Engineer: The target is a DUF4262 domain-containing protein from Micromonosporaceae.

Target sequence: MTDWIDPRRDCSCHICERNRDDDGCRGWRDATAKLVKKHDWSVVGNGGHDGVPSWVYTVGLWHRLGSPEIAMFGLDQSSMQRWLNRLGDQILNGRPLGPDRRVHDVLDGFPLEVRPVHPAWYQRLFGSALNFYRRPPLPIVQLVWPDRNGVFPWEEGCGDNCRADQPVLWLPPEENGHGLWADLDEVTPWPFPADGVRAQVFTLKRIVEDGAPVRGVVHDTDGSWQFVDGGDVTADDIRVVHLHHLLARHPRIREVAGLAPGERAWLNDDGAWERDRDEAE

Starting minibinder: MSYALSVEATSKDDKKEKPPRLQIQLPGISEEDLEIEIEEVKESLEEQGYKNIKIKTFKTDGNF

The two are predicted to dock like this:
Amino acid sequence: MTDWIDPRRDCSCHICERNRDDDGCRGWRDATAKLVKKHDWSVVGNGGHDGVPSWVYTVGLWHRLGSPEIAMFGLDQSSMQRWLNRLGDQILNGRPLGPDRRVHDVLDGFPLEVRPVHPAWYQRLFGSALNFYRRPPLPIVQLVWPDRNGVFPWEEGCGDNCRADQPVLWLPPEENGHGLWADLDEVTPWPFPADGVRAQVFTLKRIVEDGAPVRGVVHDTDGSWQFVDGGDVTADDIRVVHLHHLLARHPRIREVAGLAPGERAWLNDDGAWERDRDEAE
Amino acid sequence: MSYALSVEATSKDDKKEKPPRLQIQLPGISEEDLEIEIEEVKESLEEQGYKNIKIKTFKTDGNF
């Protein structure tokens, strides 16, 4: 057995070792290779439609620079694409990912942190990288963002949406718990016809923090959503959260996701939703 | 059936190279929503200062 080869030199990509397999993906490999030859890497955007969450990742950093590919999750797809390009430019200009895992000057005012991606995620999340690279080594890292207070998902006090919007890819899927990312391959269509997973919806502090049940759902005429428990509400009770986070914790709201603007539903004592409109009952 | 997009464009910034470096995977998207997504991608790139935008569509039996 040879001792080892520098992984950055052993590149199996479609540029280095052309893959002519007629598997229905050859045109895509050729398009990726064209971008990588011309522009050093590609950023592949995923999700952001039909309720699918968004993630982006690079393809070509390993080939071009011997850097891990970089993935980012859970924010606006166009923004993440620009931030990955900014980080790629830093690496290209002599600022590679460092041993302290911290990334600066990508997201204004916040450091980011990289974590390694466990290979069990590769087929679920990184299909275009696997289409481009024939075999390992293929290191991938997750670029993790903190909440608005600078608190990372593994730290105490991190905002619930910051944790809920990002997977824990340095652990295998079975250790991530059920939710948005670990269950991505499951056939459960997103139930809201006009609202994405990150749609901002109104709810109550006690529903999101204290486990109070959702007993009322209002789809207002302006398109906004409210999820309430039927108790008294003051301004301090109101919270704004992403829709997927609420659905994950209160799965029965799926049953009323089809409410049209101006409709509402209330959970009766038998556990059934009673629907009405503002004008009629 | 999966759709995917590959983007070519030119940057208007002649002092700095600003390549688009963009590909998009759209598994499970309907043909109606695909047309909407293509237009949204074009508009986003125009707002970023790109021009001569060409979007090539790929269709595959493959999976993601």

Analyst: Every structure and effect on binding here is a computed prediction, with no assay behind it.

Engineer: Would the leucine 22 to phenylalanine variant hurt the binder's predicted grip on the target?

Analyst: Yes, it would weaken predicted binding sharply. In the reference, currently the starting design, Leu22 sits on the binder's second strand against target Gln81. Phe22 also reaches target Val43, but binder Pro20 loses its backbone hydrogen bond to Gln81, and binder Arg21 leaves target Asn85. The ring may crowd its neighbours out of place.

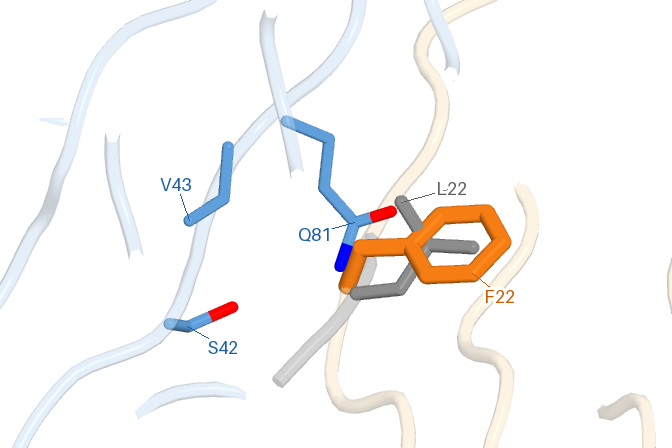
Leucine 22 to phenylalanine near target Val43 and Gln81, with the old side chain gray, the new one orange and target residues blue. Here and below, any dashes link polar atoms that lie close in one sampled model; the text goes by what most predictions agree on, which may be fewer bonds.

Engineer: True or false: serine 6 to valine with isoleucine 24 to tyrosine weakens predicted binding.

Analyst: False; predicted binding barely shifts. Both original strand residues only graze the target. Val6 now rests on target Trp28 and Leu35, while Tyr24 lies against target Gln77 and Gln81, hydrogen bonding to the latter. Losses elsewhere, including binder Glu8's salt bridge to target Lys34, may offset these gains.

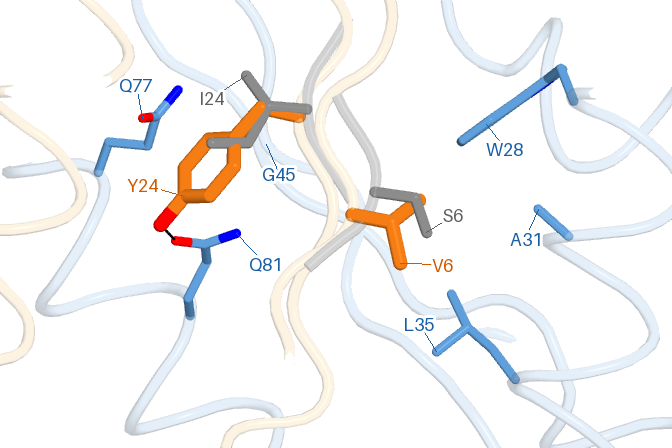
Serine 6 to valine and isoleucine 24 to tyrosine, with target Trp28, Leu35, Gln77 and Gln81.

Engineer: Can you tell me how predicted binding shifts, if at all, with glutamine 23 to alanine?

Analyst: It doesn't shift appreciably. Gln23, on the second strand, touches target Trp28, Thr32, Leu35 and Val44, and hydrogen bonds to Thr32 and Ser42. Alanine gives up those side-chain bonds but still meets Trp28 and Val44 and keeps the backbone bonds to target Val43 and Gly45. That strand pairing may matter more than the amide.

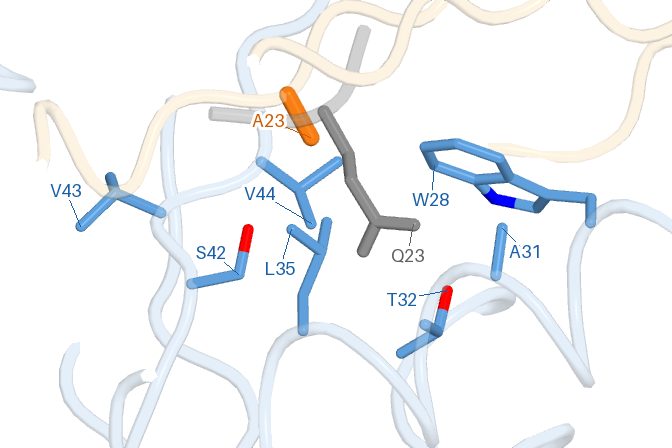
Glutamine 23 to alanine, with target Trp28, Thr32, Ser42 and Val44.

Engineer: How does arginine 21 to glutamate, with glycine 28 to aspartate, change predicted affinity?

Analyst: It probably lowers it a great deal. From a binder loop, Arg21 forms a salt bridge with target Asp89 and lies against His39, Trp41 and Asn85. Glu21 hydrogen bonds to target Ser42 but loses Asp89, Trp41 and Asn85. Binder loop position 28 makes no lasting contact either way, so I suspect the charge reversal, though the pair doesn't isolate it.

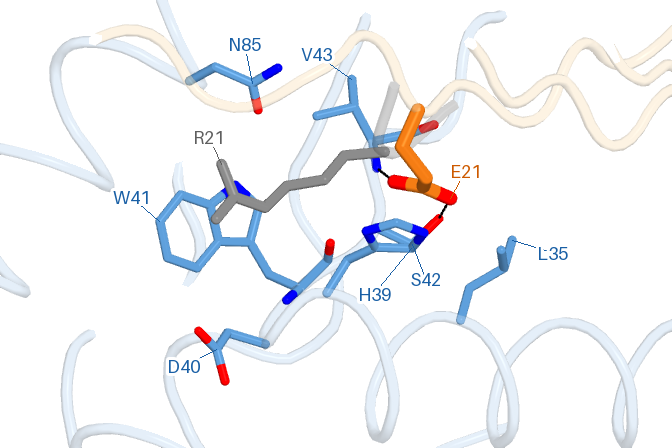
Arginine 21 to glutamate, with target His39, Trp41, Ser42 and Asn85.

Engineer: If we introduced alanine 4 to isoleucine and glutamine 23 to glutamate, should we expect the binder to improve?

Analyst: No, expect a steep decline. Binder Ala4, on the first strand, and Gln23 both touch target Trp28 in the reference. The variant can't be placed on the target reliably, so its contacts are unknown. Added bulk or a partly buried charge could be responsible.

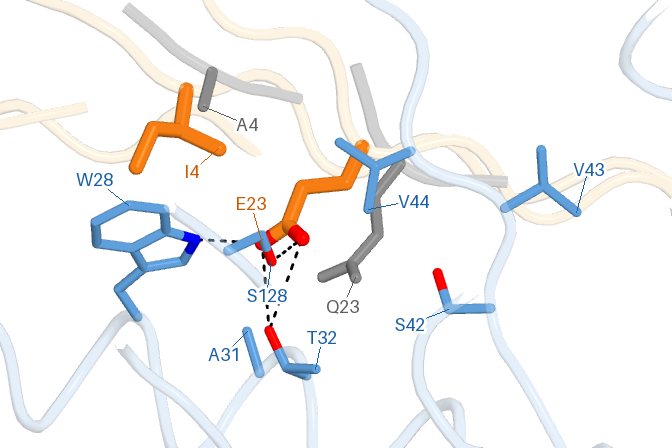
Alanine 4 to isoleucine and glutamine 23 to glutamate, with target Trp28, Thr32 and Ser42.

Engineer: Does arginine 21 to tyrosine sacrifice predicted binding strength?

Analyst: Yes, much of the predicted strength goes. Tyr21 merely brushes target Gln81, abandoning the Asp89 salt bridge and the backbone pairing with target Val43. Binder Lys18 moves onto target His39 and Trp41, apparently without compensating. This lone edit suggests that an uncharged ring can't replace arginine's reach and charge.

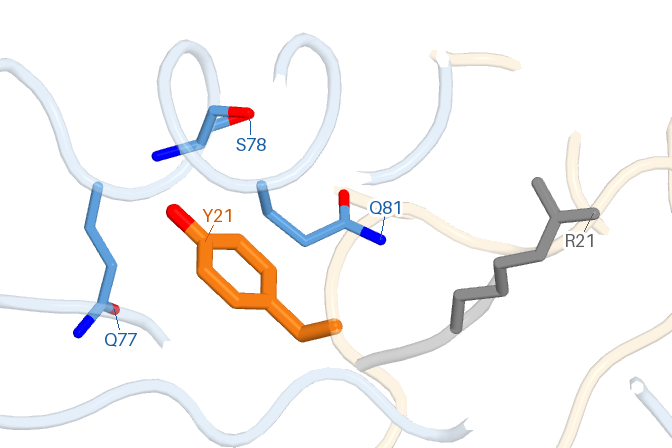
Arginine 21 to tyrosine near target Gln77, Ser78 and Gln81, with the old binder laid onto the new pose.

Engineer: Would leucine 5 to phenylalanine with isoleucine 24 to valine hurt the modelled grip?

Analyst: No, predicted binding should hold steady. Before and after, these strand residues only skim the target, position 5 at Trp28 and position 24 around Trp28 and Gly45. Swapping hydrophobic side chains probably matters little where so little touches.

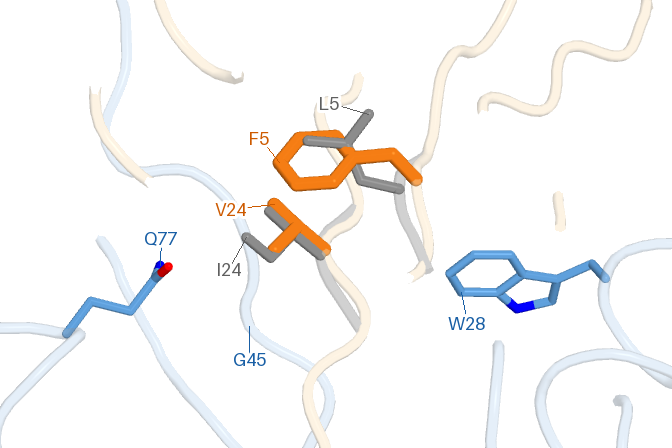
Leucine 5 to phenylalanine and isoleucine 24 to valine, with target Trp28, Gly45 and Gln77.

Engineer: True or false: glutamate 8 to threonine with proline 20 to leucine makes a weaker binder in the predictions.

Analyst: True, it is predicted to be weaker. Thr8, on the first strand, loses the salt bridge to target Lys34. Loop residue Leu20 leans on target Gln81 in place of proline's backbone hydrogen bond, and the binder shifts. Both lost bonds also vanish in the neutral variant carrying Val6 and Tyr24, so losing proline's rigidity may matter, but neither edit is tested alone.

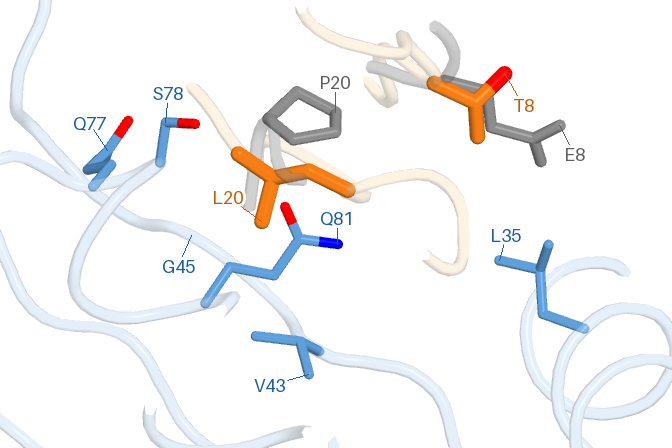
Glutamate 8 to threonine and proline 20 to leucine near target Leu35 and Gln81, with the old binder laid onto the new pose.

Engineer: How does predicted binding shift, if at all, with proline 19 to glutamate and threonine 60 to aspartate?

Analyst: It stays about level. Both are binder loop positions. Glu19 rests on target His39 as proline does, while Asp60 drops threonine's hydrogen bond to the backbone of target Gly24. That bond appears dispensable.

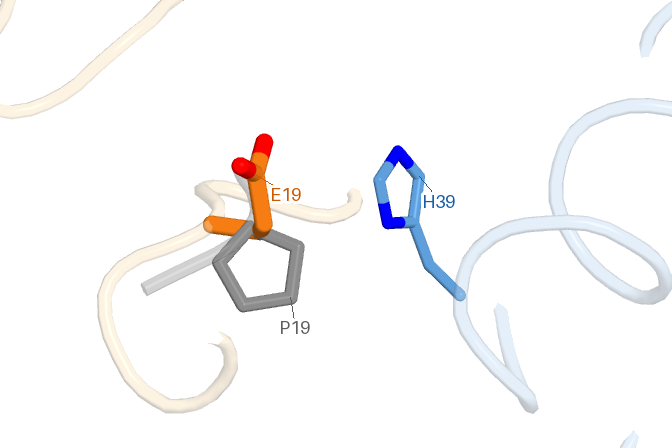
Proline 19 to glutamate beside target His39.

Engineer: How does glutamine 23 to lysine change predicted affinity?

Analyst: It probably lowers it severely. Lys23 keeps the backbone pairing and a hydrogen bond to target Thr32, but loses target Ser42 and Val44, and the binder sits differently. Since alanine is tolerated, the likely trouble is a long, charged side chain between target Trp28 and Leu35. That would also fit the variant containing Glu23.

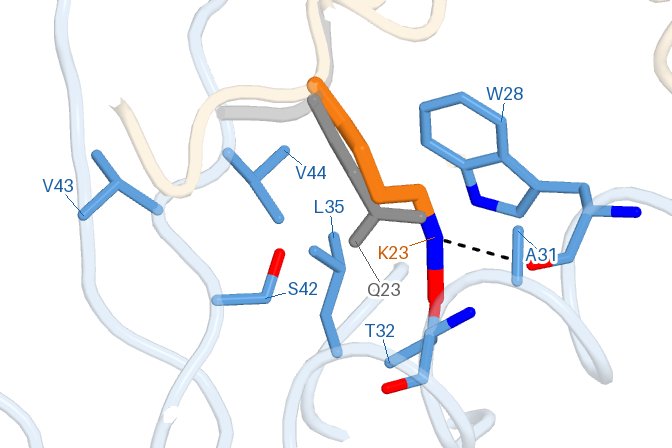
Glutamine 23 to lysine, with target Trp28, Thr32, Leu35 and Ser42.

Engineer: Should we expect improvement from alanine 4 to phenylalanine with arginine 21 to histidine?

Analyst: No, expect a large decline. Phe4 contacts target Trp28, as alanine does. His21 keeps target His39 and the Val43 backbone pairing, but loses Trp41, Asn85 and Asp89. A shorter, mostly uncharged side chain seems a poor substitute, although Phe4 could share the blame.

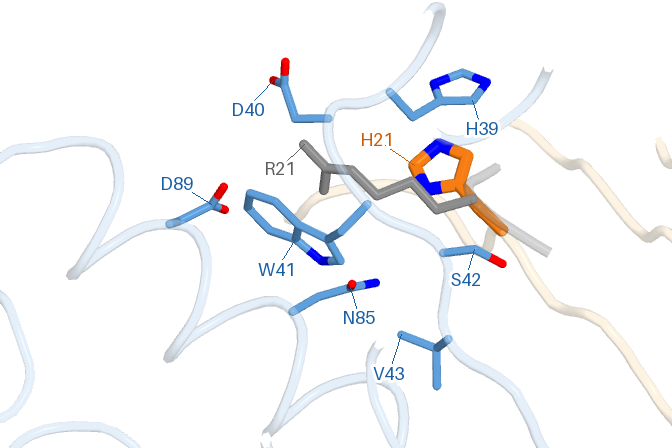
Arginine 21 to histidine, with target His39, Trp41, Asn85 and Asp89.

Engineer: Does glutamine 25 to asparagine sacrifice predicted binding strength?

Analyst: No, predicted strength improves, and this variant becomes the reference. Binder Gln25, on the second strand, pairs with the backbone of target Gly45, hydrogen bonds to Ser128 and rests against Asn46. Asn25 keeps those bonds and adds one to Asn46. The shorter amide may fit this polar spot more neatly, though the Ala23 and Lys23 variants also gain an Asn46 bond without improving.

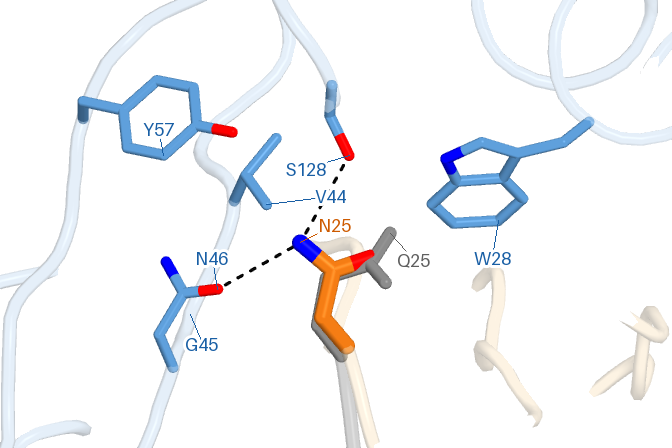
Glutamine 25 to asparagine, with target Gly45, Asn46 and Ser128.

Engineer: With Asn25 carried forward, would leucine 22 to alanine and leucine 26 to tyrosine hurt the modelled grip?

Analyst: Yes, they would greatly weaken predicted binding. On the second strand, Tyr26 settles against target His49, which leucine only grazes, but Ala22 hardly reaches target Gln81. Binder Pro20 also loses its backbone bonds to target Gln81 and Asn85. Given the phenylalanine result, position 22 may need leucine's size, though Tyr26 could contribute.

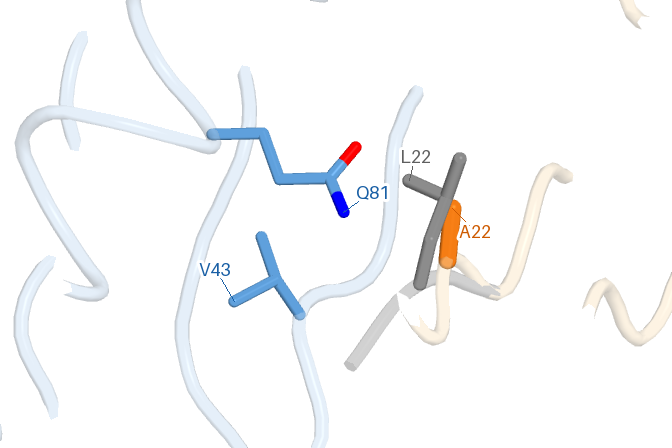
Leucine 22 to alanine, with target Val43 and Gln81.

Engineer: True or false: proline 19 to arginine with arginine 21 to glutamine weakens predicted binding.

Analyst: True, predicted binding weakens. Gln21 touches target Leu35 and His39 but loses the Asp89 salt bridge and Val43 backbone pairing. Arg19 takes over much of the old role, lying against target Trp41 and Asn85 and forming salt bridges with Asp40 and Asp89. That may explain why the decline is milder than in the other variants lacking Arg21.

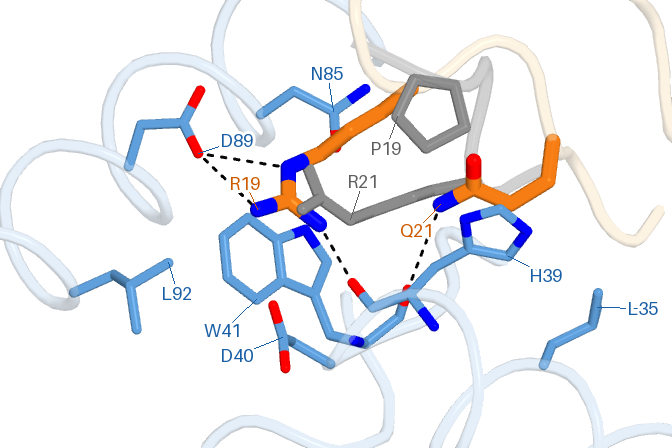
Proline 19 to arginine and arginine 21 to glutamine, with target His39, Asp40, Trp41 and Asp89.

Engineer: Can you tell me whether predicted binding shifts with phenylalanine 58 to valine?

Analyst: It shifts far downward. Phe58, on the binder's third strand, covers target Gly27, Trp28 and Ala31, while valine reaches only Trp28. Binder Pro20's backbone bonds go too. Glycine and alanine leave room on that target helix, which a broad ring presumably fills better than a short branch.

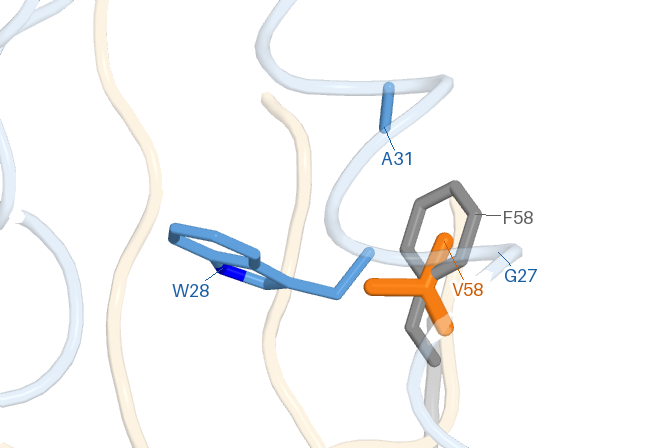
Phenylalanine 58 to valine, with target Gly27, Trp28 and Ala31.

Engineer: How does asparagine 63 to arginine, with phenylalanine 64 to tyrosine, change predicted affinity?

Analyst: It probably raises it, and this variant becomes the reference. In the binder's tail, Asn63 has no stable contact, whereas Arg63 lies against target Gly127. Tyr64 keeps phenylalanine's contacts with target Asn46, Trp55 and Leu184 and its backbone bond to Tyr57. It adds a hydrogen bond to target Thr188, plausibly through its hydroxyl. Either edit or both could account for the gain.

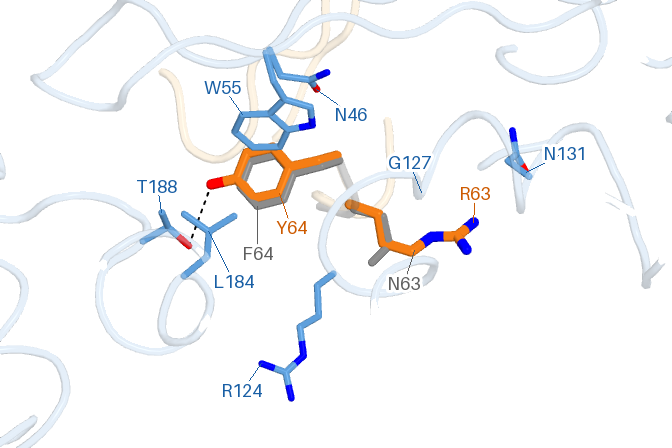
Asparagine 63 to arginine and phenylalanine 64 to tyrosine, with target Trp55, Gly127, Leu184 and Thr188.

Engineer: Which design is best overall?

Analyst: That one, carrying Asn25, Arg63 and Tyr64. It is predicted to bind better than the starting design, with a confidently modelled interface.

Final sequence: MSYALSVEATSKDDKKEKPPRLQINLPGISEEDLEIEIEEVKESLEEQGYKNIKIKTFKTDGRY

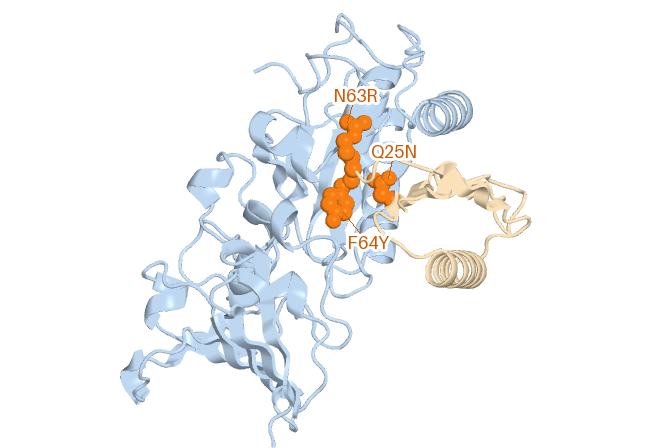
The final complex, with the target pale blue, the binder pale orange and side chains that differ from the start as orange spheres.

Engineer: What does this target want from a binder?

Analyst: The predictions favor backbone pairing with target Val43 and Gly45, supported by well-fitted side chains. On the binder, they favor arginine at 21 reaching target Asp89, leucine at 22 against target Gln81, and an aromatic ring at 58 over target Gly27, Trp28 and Ala31. Binder position 23 accepts uncharged glutamine or alanine, and 25 prefers the short amide of asparagine beside target Asn46 and Ser128. In the tail, Arg63 and Tyr64 are favored as a pair.

They argue against replacing binder Arg21, shrinking Phe58, putting charge at 23 or resizing Leu22, and caution against changing Glu8 and Pro20 together. Extra contacts at the binder's margins, as at positions 6 and 24, bring no predicted gain in the combination tried.